# Designing a minibinder against adenylate kinase

The starting design is a 66-residue minibinder that lays its second and third helices against a largely helical surface of adenylate kinase from Dactylosporangium matsuzakiense.

Target: MTAQAPLEPICVIGPPGAGKTTLSEALGSRLNVSVLRPRELADFAAQRYPATAGLFQRDAAGLISDEALGLALRISLEQHEGFIVFENLPWSVVQLVDLYRAAGRALRVVALDGPDELLLRRRAERRYCPRCYPRPAGRHSSNTCGTCGTKLAARPDDEHDAFLHRLHERRETTTKILKYAAALHVHVLPMAADHQFADDAIEPFAAVTRWLETNEIRRQTR

Starting binder: MKITKEDLEFRKEIKRKVENGEDLSLKDADDALFLFALIQGLSKDEEFIDDSFELFLEIVKKYFLQ

Modelled complex:
Amino acid sequence: MTAQAPLEPICVIGPPGAGKTTLSEALGSRLNVSVLRPRELADFAAQRYPATAGLFQRDAAGLISDEALGLALRISLEQHEGFIVFENLPWSVVQLVDLYRAAGRALRVVALDGPDELLLRRRAERRYCPRCYPRPAGRHSSNTCGTCGTKLAARPDDEHDAFLHRLHERRETTTKILKYAAALHVHVLPMAADHQFADDAIEPFAAVTRWLETNEIRRQTR
Amino acid sequence: MKITKEDLEFRKEIKRKVENGEDLSLKDADDALFLFALIQGLSKDEEFIDDSFELFLEIVKKYFLQ
């Protein structure tokens, strides 16, 4: 039996509309690695330890608490090896430290951001399958869900000022996460979402690949 | 989660050892990083947060960047 490969997480974080899902899916597909999201971590934890399932209830905004997500993350980190993509994690400084404790200098963070106007436009254009999920799932054609074929709908969005408030709060949290990442000498790639993400995310994927291949990062993976 | 009295006593002991040049066990250094991250997320006392971040930096330099 071979030894388990060291964990090498690639985290993709940023505000809503910055392209996290598109980039994460491109990385997962092209690198042939798992992509884990907050809900999938919670589902795994509840399946592995059924007594924890009550901890993963969503709040009024549909979010799992930071504490519960941190527990789910710690459980997942014990169960995975090699390269893995975490979409929309770390979500807090505590989760950043948990990732660092598991992966050390192999931890990598891609931090997306973009202008408010771009993010607002992308929010307005976002579609979801009302039958399958409140969130996007699977690959879609322009108008139909790739899983069930249901016509995609516009999201029933929060009021404009409430969205901007959440966006700015997320940026403040991300700033704190990146401050601690710098203190830990974690490899961070800042990316501007002002680049057009194509359906297949070719440009953002190429940028991440070049970053992974640099002498500072690639030496550990070559 | 909340910052407990036990957490505050642990932080006090970590601070004392760091300031006096005393060594920490690797377990204590690791636990301290977690506590300082928790303080960043839960405390509203900016001076307490800033002081804890300075300890965070010193522990990282000594125990995690070698």

The binder's second helix brings F34, A37 and L38 to a patch formed by the target's V93, V94 and V97, with D30 and Q40 making polar contacts at either end. Its third helix presents F53, F56, L57 and V60 to the target stretch from K179 to L184. Every structure and binding outcome here is a computed prediction, and none comes from an assay.

## F56H

Q: The binder's F56, in the third helix, nestles among the target's V97, Y180, A183 and L184. Does F56H render the binder less effective at binding?

A: Yes, it is predicted to be far less effective, and no reliable bound structure emerges. Histidine is smaller and more polar, which probably suits this hydrophobic pocket poorly. The starting design remains the running best.

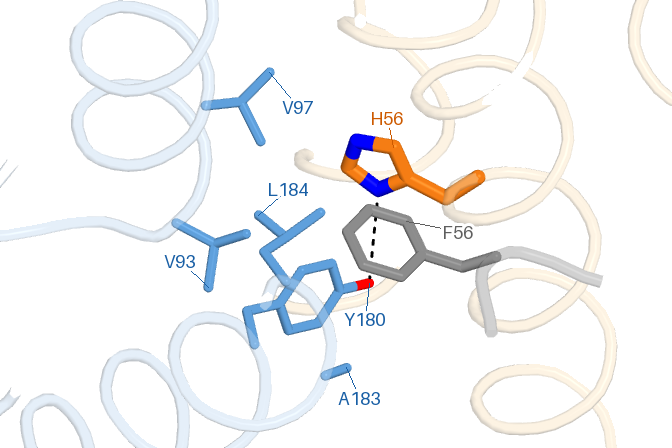
F56H beside target V97, Y180, A183 and L184, with the old side chain gray, the new one orange and target residues blue. These views use one predicted model apiece and draw its polar contacts as dashes; a bond that most other predictions lack is treated as absent in the text.

## F56Y

Q: Tyrosine keeps the ring that fills this pocket and adds a hydroxyl. What is the expected affinity change for F56Y?

A: A large predicted decrease, again without a trustworthy pose. The hydroxyl may lack room or a hydrogen-bond partner. Both mutants suggest that the pocket prefers a wholly nonpolar ring, and F56 stays.

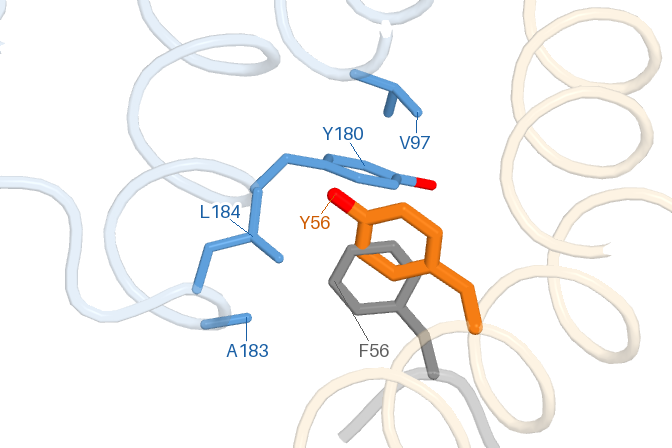
F56Y near target V97, Y180, A183 and L184.

## F64I

Q: The binder's F64, at the end of the third helix, rests against target Y100 and hydrogen-bonds to it through the backbone. Is F64I a stronger binder than the running best, or a weaker one?

A: A weaker one, in the prediction, and its placement is uncertain. Branched isoleucine probably cannot reproduce the broad contact between aromatic rings, so F64 is kept.

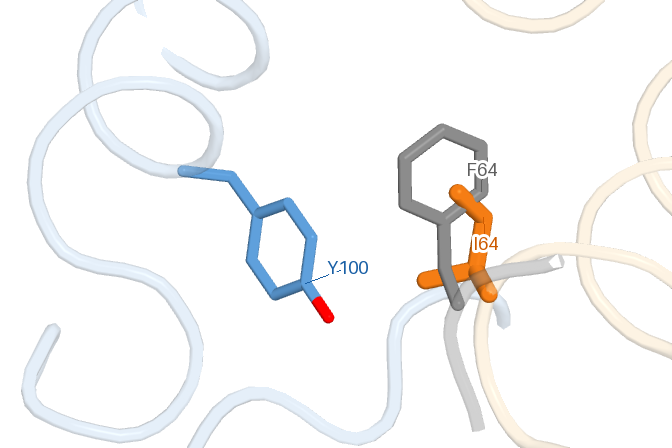
F64I next to target Y100.

## L33F

Q: The binder's L33, in the second helix, only grazes target V97 and L184. If the binder carried L33F, would binding get stronger?

A: No, it is predicted to weaken greatly, with no dependable pose. A light contact need not mean spare room, and the larger ring may crowd the interface or the binder's own helices. L33 remains.

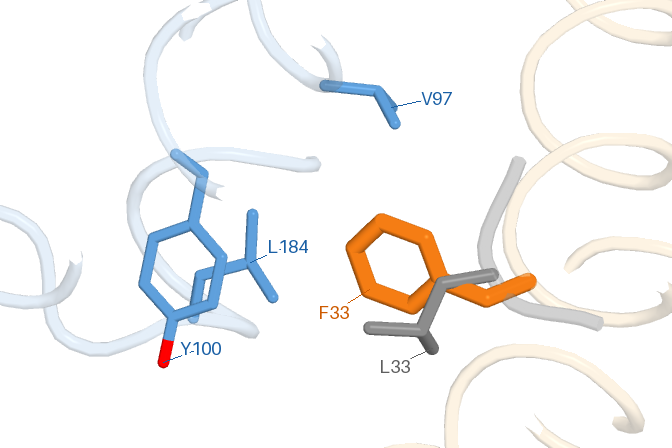
L33F with target V97, Y100 and L184.

## F53I

Q: The binder's F53, in the third helix, lies across target K179, Y180 and A183. Does F53I sacrifice binding strength?

A: Yes, a great deal of predicted strength is lost, and the complex cannot be placed with confidence. Isoleucine is hydrophobic too, so the missing ingredient is probably the ring's flat shape and reach. F53 is retained.

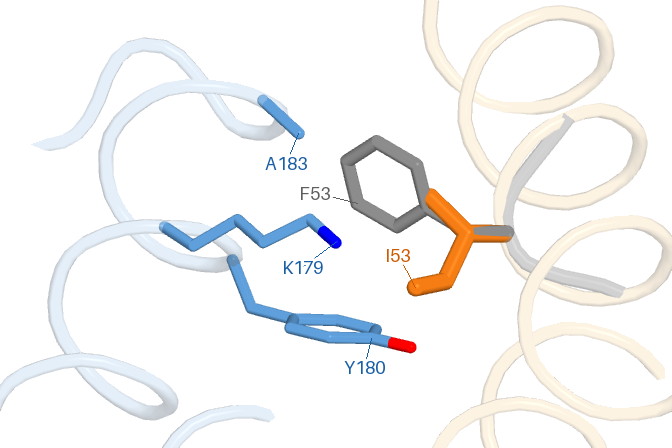
F53I, laid onto the earlier design's pose, by target K179, Y180 and A183.

## Q40E

Q: The binder's Q40, in the second helix, touches target V93, K176 and Y180 and hydrogen-bonds to Y180. Does Q40E favour binding or disfavour it?

A: It strongly favours predicted binding. E40 gives up V93, keeps the K176 contact and the Y180 hydrogen bond, and adds a salt bridge to target K179. Glutamate likely helps by bringing negative charge to these lysines with the same reach as glutamine. This mutant becomes the running best.

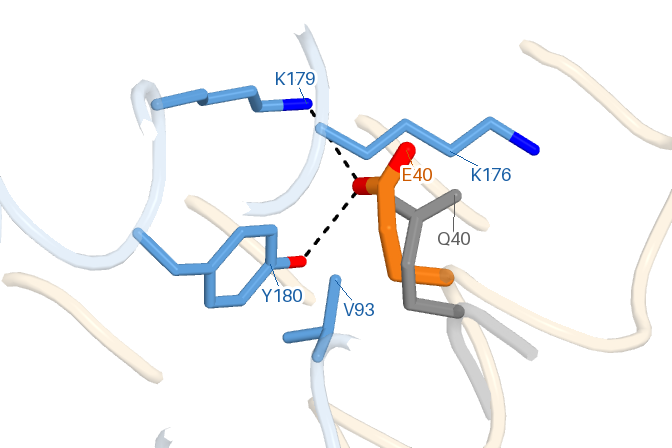
Q40E among target V93, K176, K179 and Y180.

## A37G

Q: In the running best, the binder's A37, in the second helix, sits against target V93 and V94. Does A37G render the binder less effective?

A: Yes, far less effective by prediction. G37 hardly reaches either valine, and although binder E40 picks up V93, binder F56 loses V97. Removing the methyl group probably leaves a gap and loosens the helix. A37 stays.

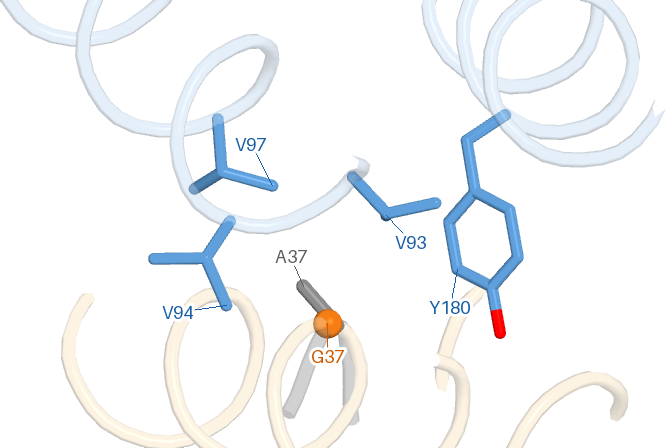
A37G near target V93, V94, V97 and Y180.

## L38P

Q: The binder's neighbouring L38 leans on target V94. What affinity change is expected for L38P?

A: A large decrease is expected, and no credible pose is found. Proline lacks the backbone hydrogen that a helix needs, so it probably distorts the second helix as well as shrinking the contact. L38 is kept.

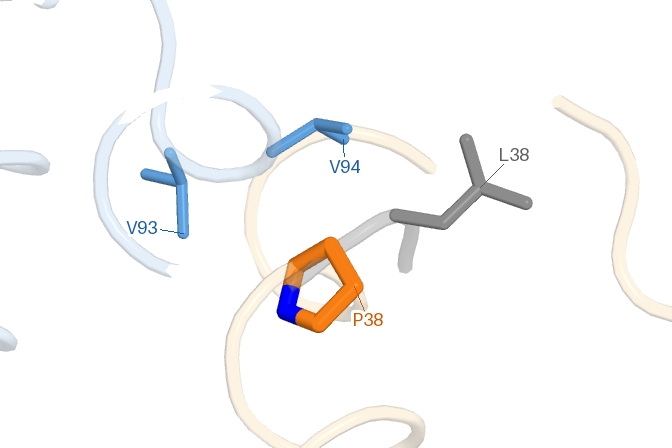
L38P beside target V93 and V94.

## E40A

Q: The binder's E40 touches target K176, hydrogen-bonds to Y180 and pairs with K179. Which better describes E40A: stronger than the running best, or weaker?

A: Weaker, as modelled. A40 touches V93 and Y180 and makes a backbone hydrogen bond to K176, but the salt bridge and the Y180 hydrogen bond are gone. Their loss likely explains the decline, and E40 remains.

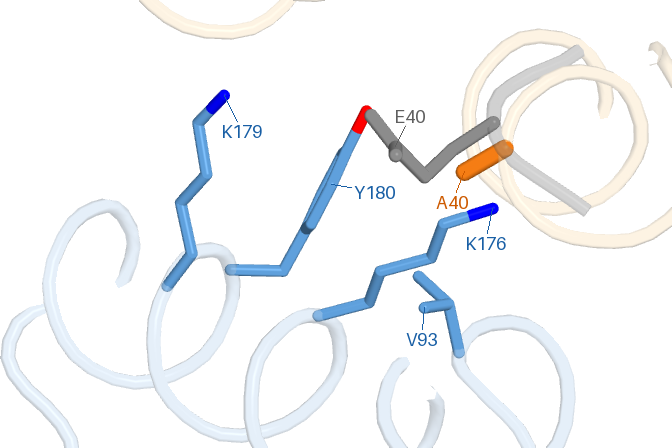
E40A with target V93, K176, K179 and Y180.

## F56H on the Q40E design

Q: With E40 in place, the binder's F56 still sits among target V97, Y180, A183 and L184. If this design carried F56H, would binding get stronger?

A: No, predicted binding weakens sharply, once more without a reliable pose. The gain at position 40 apparently cannot offset a polar ring in this pocket. The running best is unchanged.

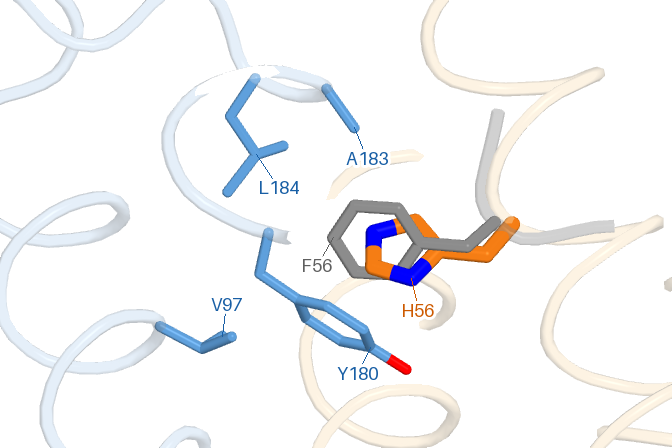
F56H near target V97, Y180, A183 and L184.

## E40R

Q: Arginine puts a long, positive side chain where the binder's E40 meets target K176, K179 and Y180. Does E40R sacrifice binding strength?

A: Yes, the predicted sacrifice is large, and the pose is unresolved. Arginine is probably repelled by the lysines, and its bulk may add to the trouble. E40 stays.

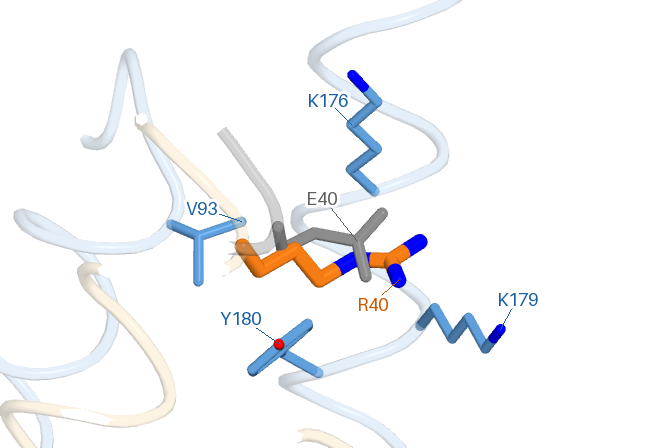
E40R by target V93, K176, K179 and Y180.

## E40V

Q: Valine offers a short, nonpolar group in place of the carboxylate that engages target K179 and Y180. Does E40V favour binding or disfavour it?

A: It heavily disfavours computed binding, leaving no convincing pose. Like alanine, valine cannot make glutamate's polar contacts. It also branches close to the backbone and suits helices less well, which may be why it fares worse. It is not adopted.

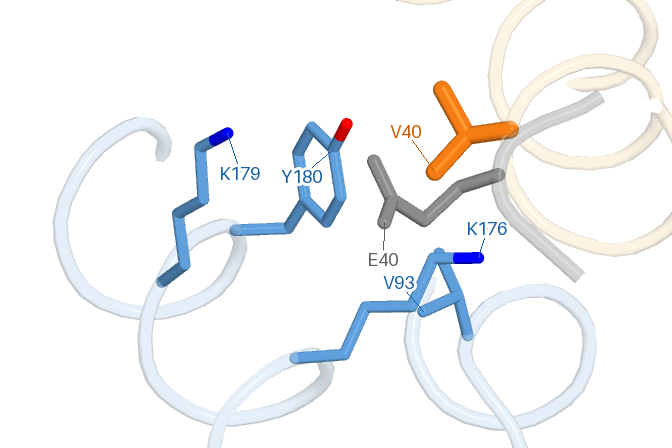
E40V among target V93, K176, K179 and Y180.

## E40D

Q: Aspartate carries the same charge that E40 presents to target K179 and Y180, on a side chain one carbon shorter. Does E40D render the binder less effective?

A: Yes, it is predicted to be much less effective. D40 keeps its contact and hydrogen bond with Y180 and pairs with K176 in place of K179, while distant binder F64 loses its backbone hydrogen bond to target Y100.

These contacts do not fully explain a loss greater than alanine's. The shorter reach may pull the binder out of position, or aspartate may weaken the helix. E40 is retained.

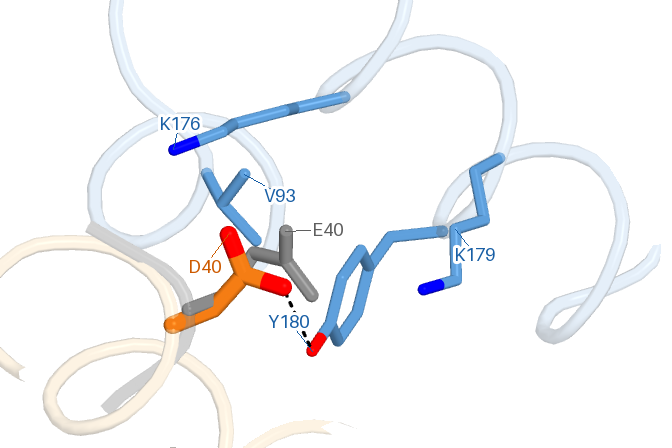
E40D with target V93, K176, K179 and Y180.

## L65F

Q: The binder's L65, in the tail after the third helix, touches target H185. What is the expected affinity change for L65F?

A: A predicted decrease. F65 keeps H185 and also reaches target R105 and L184, but binder F64 loses its backbone hydrogen bond to Y100. Fitting the larger ring may displace the tail at a cost that outweighs the added contact. L65 stays.

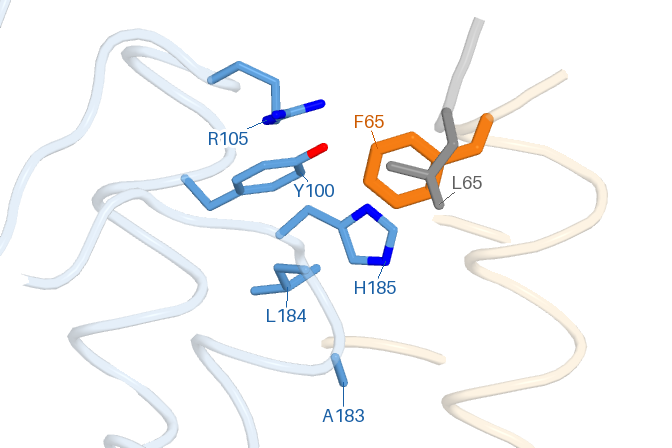
L65F near target Y100, R105, A183, L184 and H185.

## D30S

Q: The binder's D30, in the second helix, lies against target R101, forming a salt bridge and a backbone hydrogen bond with it. Is D30S a stronger binder than the running best, or a weaker one?

A: A stronger one, according to the prediction. S30 hydrogen-bonds to R101, and the binder's D31 takes over the salt bridge. The smaller, neutral serine may let the arginine settle between both partners. D30S joins Q40E in the running best.

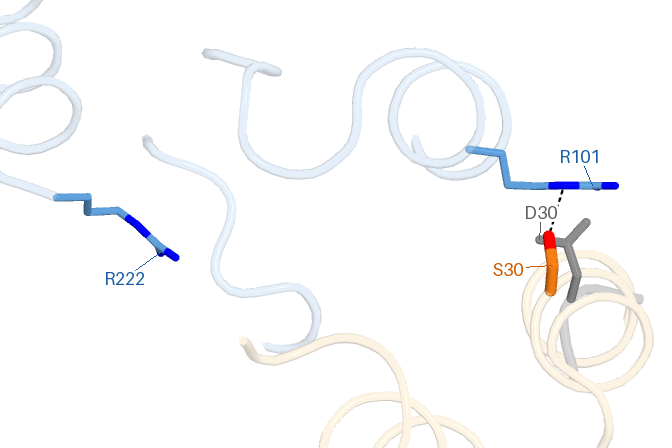
D30S with target R101 and R222.

## F53Y

Q: The binder's F53 still spans target K179, Y180 and A183. If the binder carried F53Y, would binding get stronger?

A: No, predicted binding stays about the same. Y53 touches the same residues, and its hydroxyl probably points toward solvent. Alongside F53I, this suggests that the ring is what matters here. The running best keeps F53.

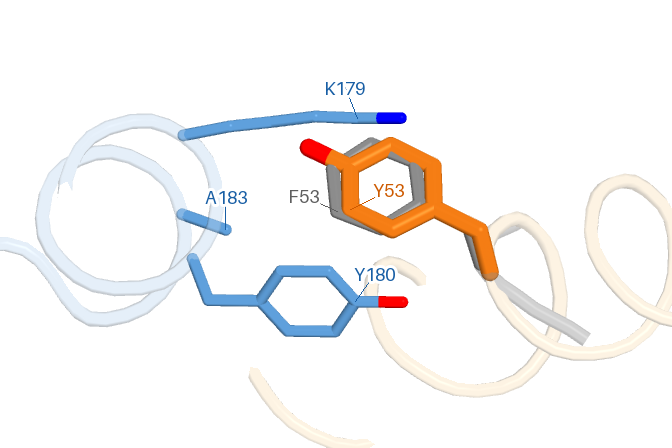
F53Y beside target K179, Y180 and A183.

## The resulting design

The overall best carries Q40E and D30S. It is predicted to bind far better than the starting design, with a confidently modelled interface. In this structure, the binder's E40 forms its salt bridge with target K176, so its lysine partner appears able to vary.

Final binder: MKITKEDLEFRKEIKRKVENGEDLSLKDASDALFLFALIEGLSKDEEFIDDSFELFLEIVKKYFLQ

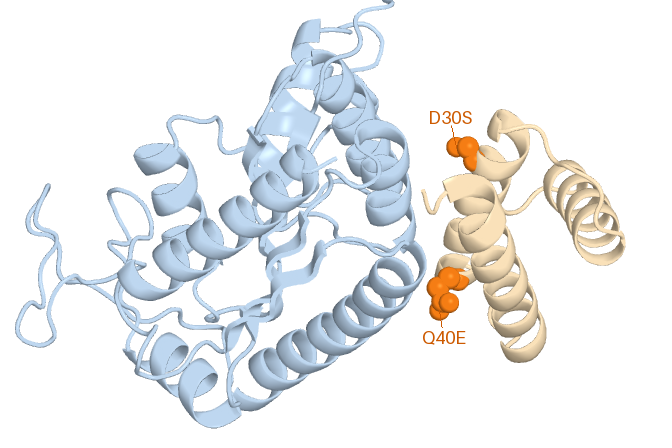
The whole final complex, with the target pale blue, the binder pale orange and the side chains that differ from the start as orange spheres.

## What this target wants from a binder

The predictions favour a closely fitted hydrophobic centre. That means phenylalanine at binder position 56 against target V97, Y180, A183 and L184, phenylalanine or tyrosine at 53 over K179 and Y180, and phenylalanine at 64 against Y100. Alanine at 37 and leucine at 38 cover the target's valine patch.

Around that centre, they favour glutamate at binder position 40, which has both the charge and the length for target K176, K179 and Y180. Serine at 30, with aspartate at 31, suits target R101.

They argue against polar rings at 56, isoleucine at 53 or 64, phenylalanine in place of leucine at 33 or 65, glycine at 37, proline at 38, and a shorter or positively charged side chain at 40.